A helical minibinder against a Brachybacterium polyketide cyclase / dehydrase family protein

The target, a Brachybacterium protein annotated as polyketide cyclase / dehydrase and lipid transport, possibly one domain of it: MRSRPASVVCVVRGGAQEARALVEEFFTSRGWTPRAQVDGTIAYEHGSRRRTILLGALAGRRFFLTAVTEVREGDHATEIHYRWGPGAGLALGGTIGRSRAERVHTQLAAELEAQLERSGHLLQVRRR

The starting binder, 87 residues long: NEEEGETEEEREEVEEEFEKIFAKSYKASKKLFIRMMKEEGTLTEEALEEFVEMFKEAEEEALENYSASKLRQLVKDQKENVEALEQ

In silico complex, binder last:
């Protein structure tokens, strides 16, 4: 119950290819690195896993963070699913790491929504 | 703000606890770092210097940027991290 993932779904006009490009540009322009997953989703990673393992909660601004994105094309619109999982803080990061991850991803989700709205792509936002 | 509420005595107490856990963290992480670098064949004097600098920077950042209450939480979190590393 305490470790539920948070997520946002942005419904955008256009097809999956354009949606993937918008997501990729959003994250990579902010220094996040894409990693394709076996299940077809794309994880975006930021920070250093090694530094986080070695430093633990001392990792500070370089705390390793991940987000998982998935683009699902529908009949009339495309869904961009953005979620950040229970592992965002790593066991070594503790309460500080989990709080930082929540703040970062909440802000990024809002920024993505705003960017999609400004560019005229955003049709709807759903939150869980 | 939390920062406005902290006293010099409160700060000094927390910093003392922080330095203790920082020393333990440094020691445990150094052992792990050396093991990792040896396994990769990448242990060099330069790598060790970067490791030391990384920890010095982390110490300075925590002392400079965290309120006493946040530093106390950092100490608590880091005690758990050190226990995990020592297993």
């Amino acid at each position: 119950m305490r470790s539920r993932p948070a997520s946002v779904v942005c419904v955008v006009r256009g097809g999956a290819q354009e949606a993937r490009a918008l997501v990729e540009e959003f994250f990579t322009s902010r220094g996040w690195t894409p990693r394709a997953q076996v299940d077809g989703t794309i994880a975006y990673e930021h920070g250093s896993r090694r530094r986080t393992i070695l430093l633990g909660a001392l990792a500070g601004r370089r705390f390793f963070l991940t987000a998982v994105t998935e683009v699902r094309e529908g009949d009339h619109a495309t869904e961009i699913h953005y979620r950040w999982g229970p592992g965002a803080g790593l066991a070594l990061g503790g309460t500080i790491g989990r709080s930082r991850a929540e703040r970062v991803h909440t802000q990024l989700a809002a920024e993505l929504e705003a960017q999609l709205e400004r560019s005229g792509h955003l049709l709807q936002v759903r939150r869980r | 703000n939390e920062e406005e509420g902290e006293t010099e005595e409160e700060r000094e107490e927390v910093e003392e606890e922080f330095e203790k856990i920082f020393a333990k963290s440094y020691k445990a992480s150094k052992k792990l770092f050396i093991r990792m670098m040896k396994e990769e064949g990448t242990l060099t004097e330069e790598a060790l210097e970067e490791f030391v600098e990384m920890f010095k920077e982390a110490e300075e950042e925590a002392l400079e940027n965290y309120s006493a209450s946040k530093l106390r939480q950092l100490v608590k979190d880091q005690k758990e991290n050190v226990e995990a590393l020592e297993q």

The site comprised two stretches of the target, R50 to R61 and L92 to I96, helical except for loop residues G56, G60, R61 and G94. In the first, arginines flanked the hydrophobic L54, L55 and L58. Binder helices 1 and 2 lay against these leucines and formed salt bridges at either end, while helix 3 reached across to the second stretch. All structures and effects described here were computed from predicted complexes and an assessment of their interfaces, and none was measured. Each variant was made from the best design up to that point, called the parent, and compared with it.

1. The replacement E80A removed a glutamate from binder helix 3 that had no consistent contact with the target. By the model, the variant was more likely to bind, and it became the parent. The alanine made no consistent contact either, so the contacts did not explain the gain. Alanine favors helical structure, and an indirect effect on helix 3 was one possibility.

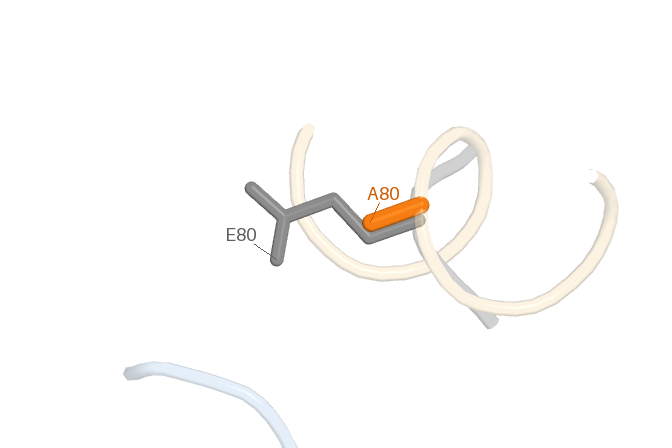
Binder replacement E80A, with the old side chain gray and the new one orange; target residues, blue in these close-ups, are too distant to appear here. Each close-up shows one of several predicted models, with close polar atoms joined by dashes; the discussion ignores those that don't recur across predictions.

2. F55Y and Q78N were made together. Binder F55, in helix 2, had rested against target L55, while Q78, in helix 3, had hydrogen-bonded to the backbone of target L55 and A57 and touched L58. The pair was predicted to be far less likely to bind, and no reliable arrangement of the complex emerged. A hydroxyl added among leucines and an amide shortened by one carbon could each have disturbed the fit, but their effects could not be separated.

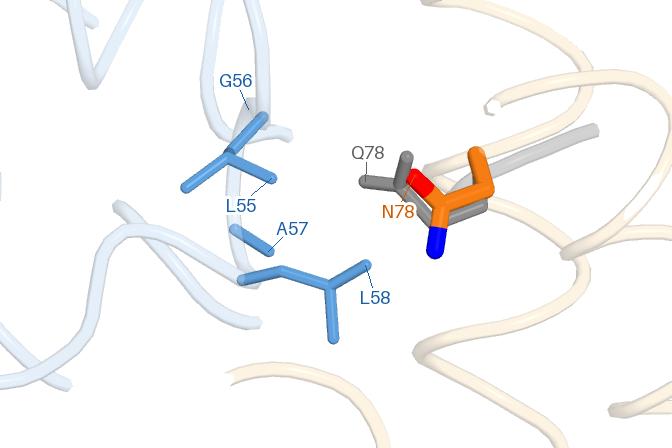
Binder replacement Q78N beside target L55, G56, A57 and L58.

3. D77N altered an aspartate in binder helix 3 that lay against target G94 and T95 and hydrogen-bonded to the backbone of T95 and I96. The modelled likelihood of binding fell sharply, and the binder could not be placed with confidence. Asparagine is nearly the size of aspartate but lacks its charge and exchanges one acceptor oxygen for a donor. Backbone NH groups at the start of a helix are good partners for a carboxylate, and the aspartate probably capped the target helix in this way.

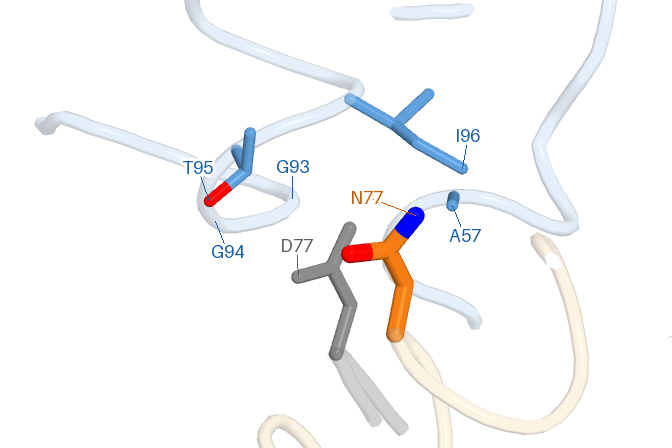
Binder replacement D77N with target A57 and G93 to I96.

4. The variant combining F51Y and D77E changed a helix 2 phenylalanine that touched target L54 and the aspartate that met the backbone of target T95 and I96. It was much less likely to bind, by the model, and gave no dependable complex. Glutamate kept the charge but carried it one carbon farther out, which might have spoiled the hydrogen-bond geometry. The new tyrosine hydroxyl could equally have contributed.

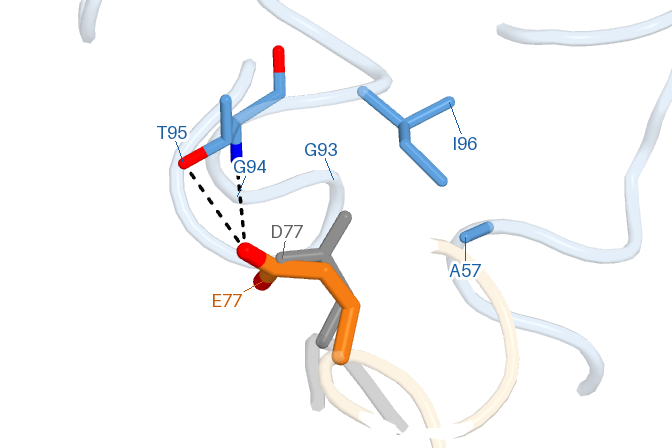
Binder replacement D77E with target A57 and G93 to I96.

5. In binder helix 1, M36E put a glutamate in place of a methionine that lay along target R50. The model judged this variant less likely to bind. The loss came although E36 formed a salt bridge with target R50 and binder E61 gained another with target R62. Since binder E40 already paired with R50 in the starting design, a second carboxylate may have added too little to make up for the methionine's nonpolar contact.

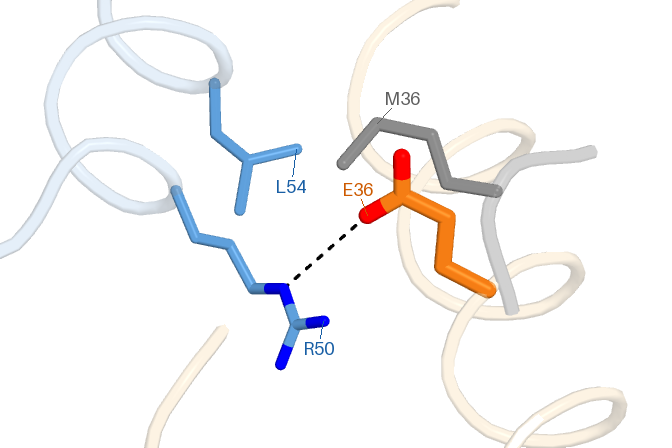
Binder replacement M36E near target R50 and L54.

6. S29D replaced a small helix 1 residue of the binder that touched target L54 and hydrogen-bonded to its backbone. Binding became far less likely in the prediction, which settled on no trustworthy position for the binder. Aspartate is larger than serine and costly to strip of water, and it probably could not be accommodated so close to a leucine and a backbone carbonyl.

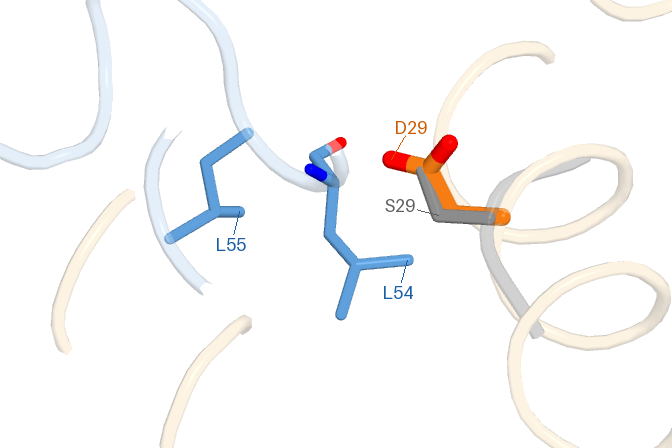
Binder replacement S29D next to target L54 and L55.

7. Binder M54, in helix 2, spanned target R51, L54 and L55, and the replacement M54E made it acidic. The result was a design much less likely to bind, by the model, with no credible docked structure. Although an arginine was nearby, the methionine had also covered two leucines. A carboxylate presumably served that largely nonpolar surface poorly.

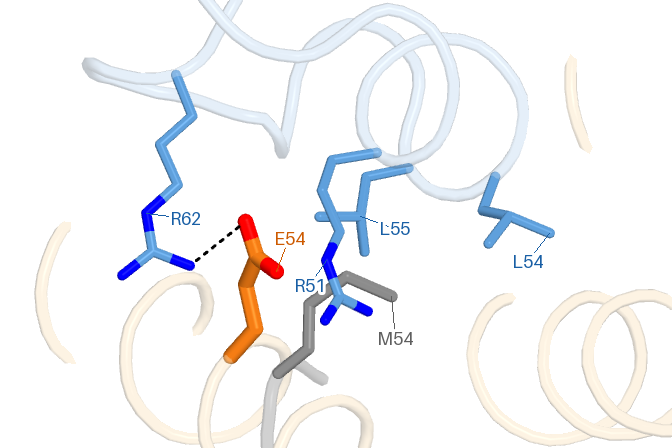
Binder replacement M54E among target R51, L54, L55 and R62.

8. Q78Y introduced an aromatic ring where the binder's glutamine had touched target L58 and bonded to the backbone of L55 and A57. This variant was computed to be less likely to bind. The tyrosine kept the contact with L58 and the bond to L55, but not the bond to A57. Binder A58, A62 and Y66 gained contact with target L58, while binder S29 lost its packing against target L54 and binder L74 lost target A57. The bulky ring seemed to have shifted the fit of all three helices.

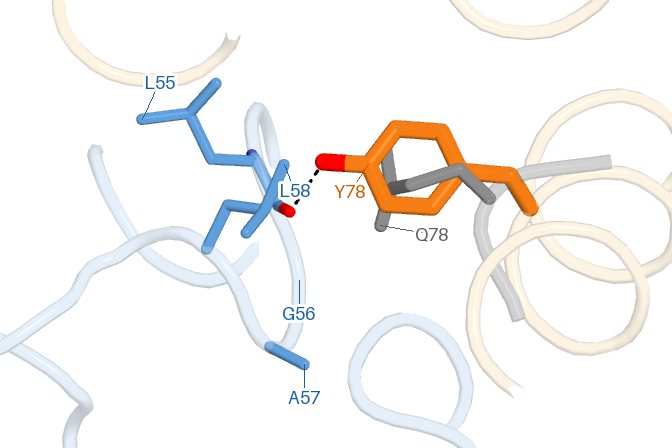
Binder replacement Q78Y beside target L55, G56, A57 and L58.

9. D77L placed a leucine at the binder position whose aspartate hydrogen-bonded to the backbone of target T95 and I96. By the model, the variant was far less likely to bind, and its placement on the target was uncertain. Leucine branches as aspartate does but cannot form side-chain hydrogen bonds. Taken with D77N, this suggested that the site required the carboxylate itself and that a similar shape was insufficient.

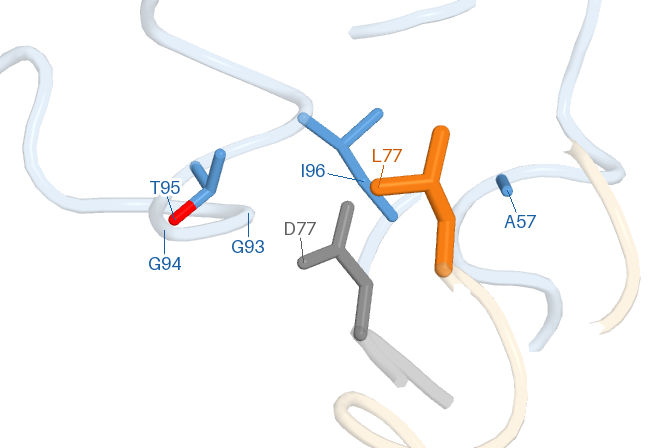
Binder replacement D77L with target A57 and G93 to I96.

10. N81H changed a helix 3 asparagine of the binder that, in the parent, only grazed target G56 and L92. The model rated the variant more likely to bind, and it was adopted as the parent, with A80 retained. The histidine hydrogen-bonded to the backbone of target I53 and lay against L55, G56 and L92, and binder A58 gained contact with target L58. The imidazole apparently filled space that asparagine had left open, offering both a flat surface and a polar nitrogen.

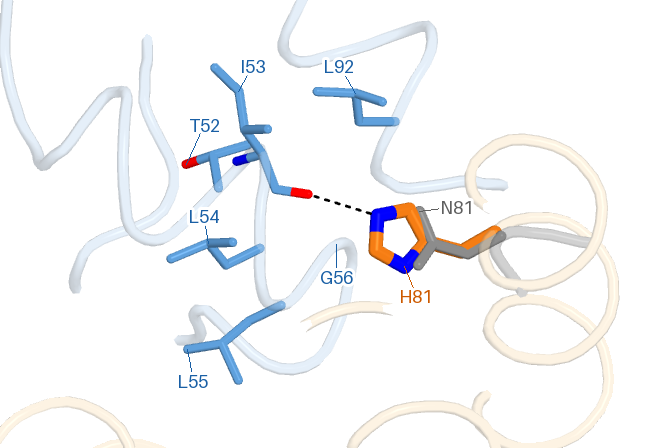
Binder replacement N81H with target T52 to G56 and L92.

11. F33N and L74I were combined. Binder F33, in helix 1, had touched target L54, and binder L74, in helix 3, had touched target A57, L58 and I96. Predicted binding was less likely than for the parent. N33 still met target L54 and added a hydrogen bond to R50, whereas I74 kept L58 and I96 but lost A57. Binder D77 picked up target A57, and binder A58 lost target L58. Either the missing ring or the β-branched isoleucine could have outweighed the new bond.

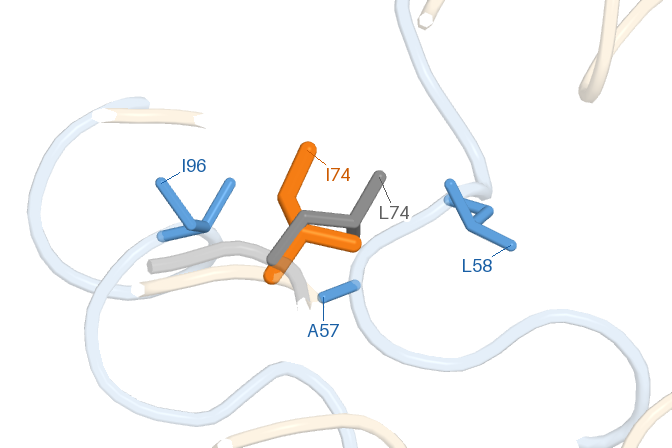
Binder replacement L74I near target A57, L58 and I96.

12. L74S, made alone, shortened the same binder leucine that lay against target A57, L58 and I96. The variant was about as likely to bind, by the model, and the parent was kept. Serine only brushed L58 and I96, but binder Y66 and K70 came into contact with those two residues, respectively, and may have compensated. Binder A58 lost target L58, and binder Q78 lost both backbone hydrogen bonds. Neither the leucine nor those bonds appeared indispensable.

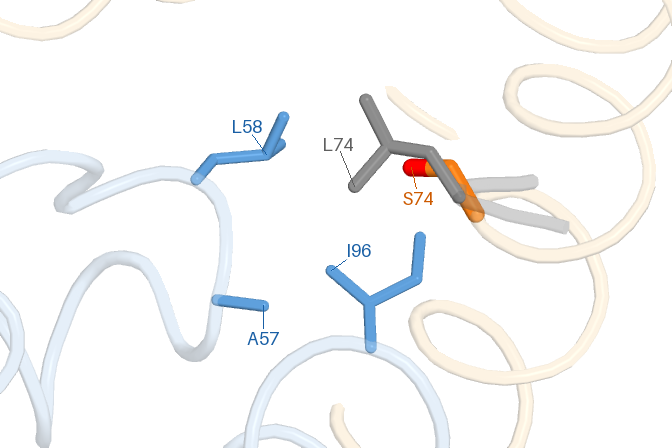
Binder replacement L74S near target A57, L58 and I96.

13. F55Y and A58V enlarged two neighbors in binder helix 2. The phenylalanine had touched target L54 and L55, and the alanine target L55 and L58. Together they left the design less likely to bind in the model. Y55 kept L55 and hydrogen-bonded to the backbone of L54, V58 kept both of its leucines, and binder H81 gained a bond to the backbone of target G56. Binder M54, however, lost target L54. Crowding was a plausible cause, though it could not be assigned to either replacement.

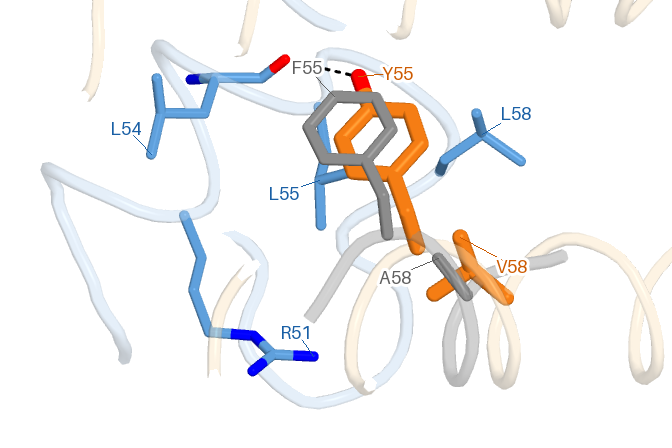
Binder replacements A58V and F55Y with target R51, L54, L55 and L58.

14. M37L and K56Q affected binder M37, in helix 1, which had only slight contact with target R50, and binder K56, in helix 2, which had no lasting target contact. The computed likelihood of binding was essentially unchanged, and neither replacement was carried forward. L37 was as marginal to R50 as the methionine had been, and Q56 stayed clear of the target, consistent with both positions being peripheral.

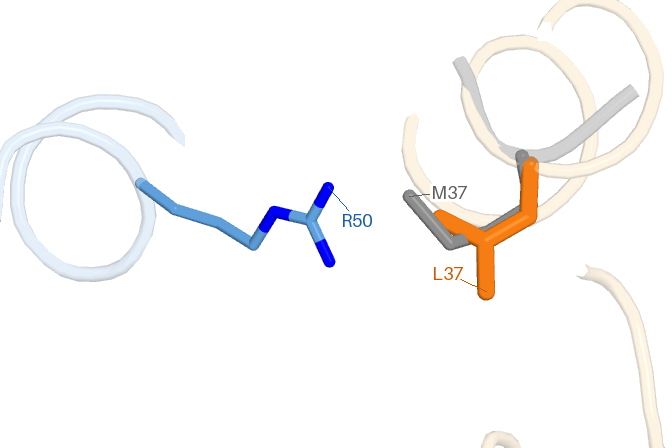
Binder replacement M37L near target R50.

15. F51W enlarged the ring in binder helix 2 that rested against target L54. By the model, this made the design less likely to bind. The tryptophan scarcely reached L54, and binder S29 and M54 both lost their packing against that leucine. The indole probably fitted badly among its neighbors and loosened the cluster around L54.

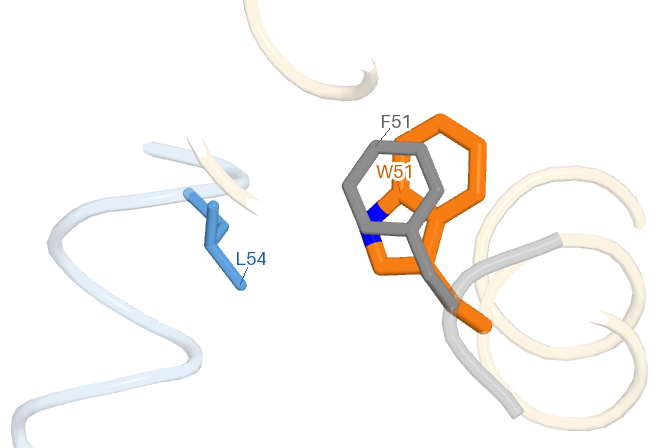
Binder replacement F51W near target L54.

16. F33Y and Q78T were introduced together. Binder F33 had touched target L54, and binder Q78 had touched target L58 and bonded to the backbone of L55 and A57. The variant was predicted to be more likely to bind and became the parent. Y33 kept L54, and T78 kept L58 without either hydrogen bond. Binder E57 gained a salt bridge with target R51, and binder E61 now lay against target R61 and bonded to its backbone. Binder F51 lost target L54, and binder L74 lost target I96. A small repositioning may have brought helix 2 closer to the arginines, but neither replacement could be credited alone.

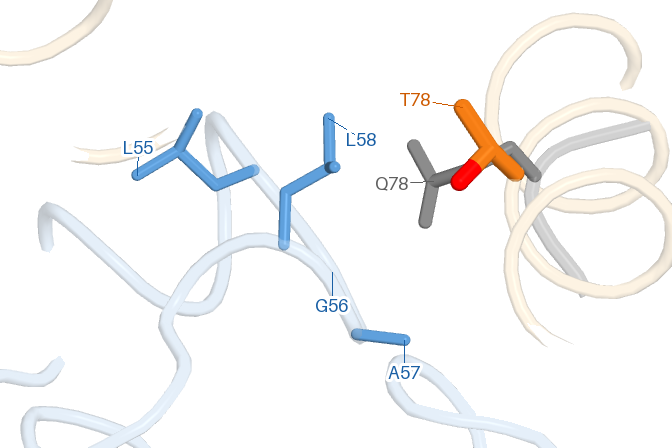
Binder replacement Q78T beside target L55, G56, A57 and L58.

17. S29A removed the hydroxyl from the binder serine that touched target L54 and hydrogen-bonded to its backbone. The model found binding about equally likely, so the parent stood. Alanine preserved the contact without the bond. Set beside S29D, this suggested that being small and uncharged mattered more here than hydrogen bonding.

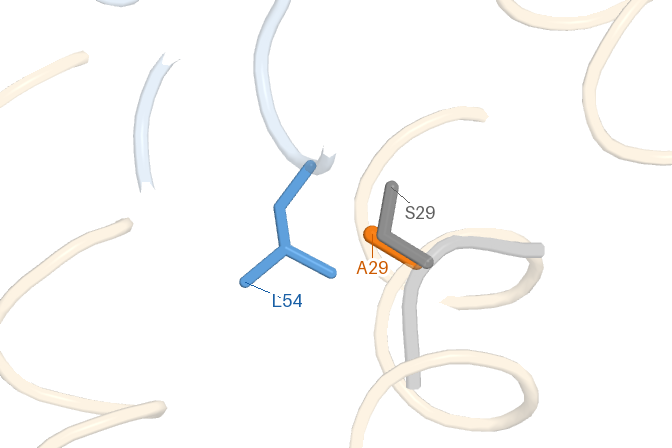
Binder replacement S29A next to target L54.

18. S25P was paired with F55Y. Binder S25, in helix 1, had lightly touched target L54 and L58, and binder F55 had lain against target L55. The variant was far less likely to bind, by the model. P25 made no stable target contact, while Y55 touched both L55 and L58. Binder D77 gained packing against target I96, and binder H81 a bond to the backbone of target G56. Binder F18, S29 and A58 lost their packing against target L58, L54 and L55, respectively. Proline lacks a backbone NH and may have distorted helix 1, although the tyrosine's share remained unknown.

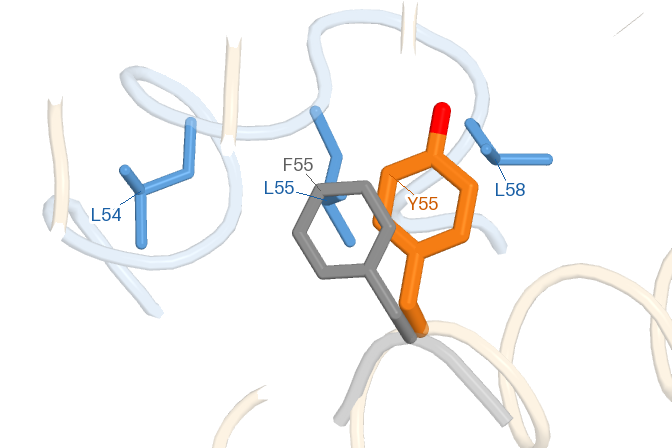
Binder replacement F55Y with target L54, L55 and L58.

The best design overall was variant 16, which carried F33Y, Q78T, E80A and N81H. Its interface was predicted with confidence, and by the model it was far more likely to bind than the starting design.

Its sequence: NEEEGETEEEREEVEEEFEKIFAKSYKASKKLYIRMMKEEGTLTEEALEEFVEMFKEAEEEALENYSASKLRQLVKDTKAHVEALEQ

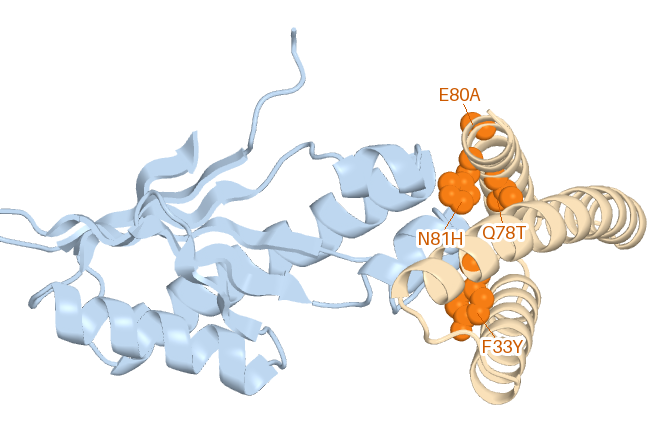
The whole final complex, with the target pale blue, the binder pale orange and the side chains that differ from the start shown as orange spheres.

The predictions favored a close, largely nonpolar cover for the target's leucines. Binder S29, L32, Y33 and M54 surrounded target L54; binder M54, F55 and A58 met target L55; and binder F18, F22, A58, L74 and T78 met target L58. Position 29 suited a small, uncharged residue, and position 54 suited methionine over glutamate. On helix 3, they favored aspartate at 77 against the backbone of target T95 and I96, histidine at 81 reaching the backbone of target I53, and alanine at 80. Threonine at 78 was favored in company with tyrosine at 33, while position 74 tolerated serine. Acidic side chains sat at the rim, where binder E40, E57 and E61 paired with target R50, R51 and R61.

The predictions disfavored replacing binder D77, placing carboxylates at 29, 36 or 54, and adding bulk with tryptophan at 51 or tyrosine at 78. Tyrosine at 55 and proline at 25 occurred only in variants less likely to bind, though neither was tested alone. A new hydrogen bond or salt bridge was no assurance of a predicted gain, particularly when it came at the expense of nonpolar contact.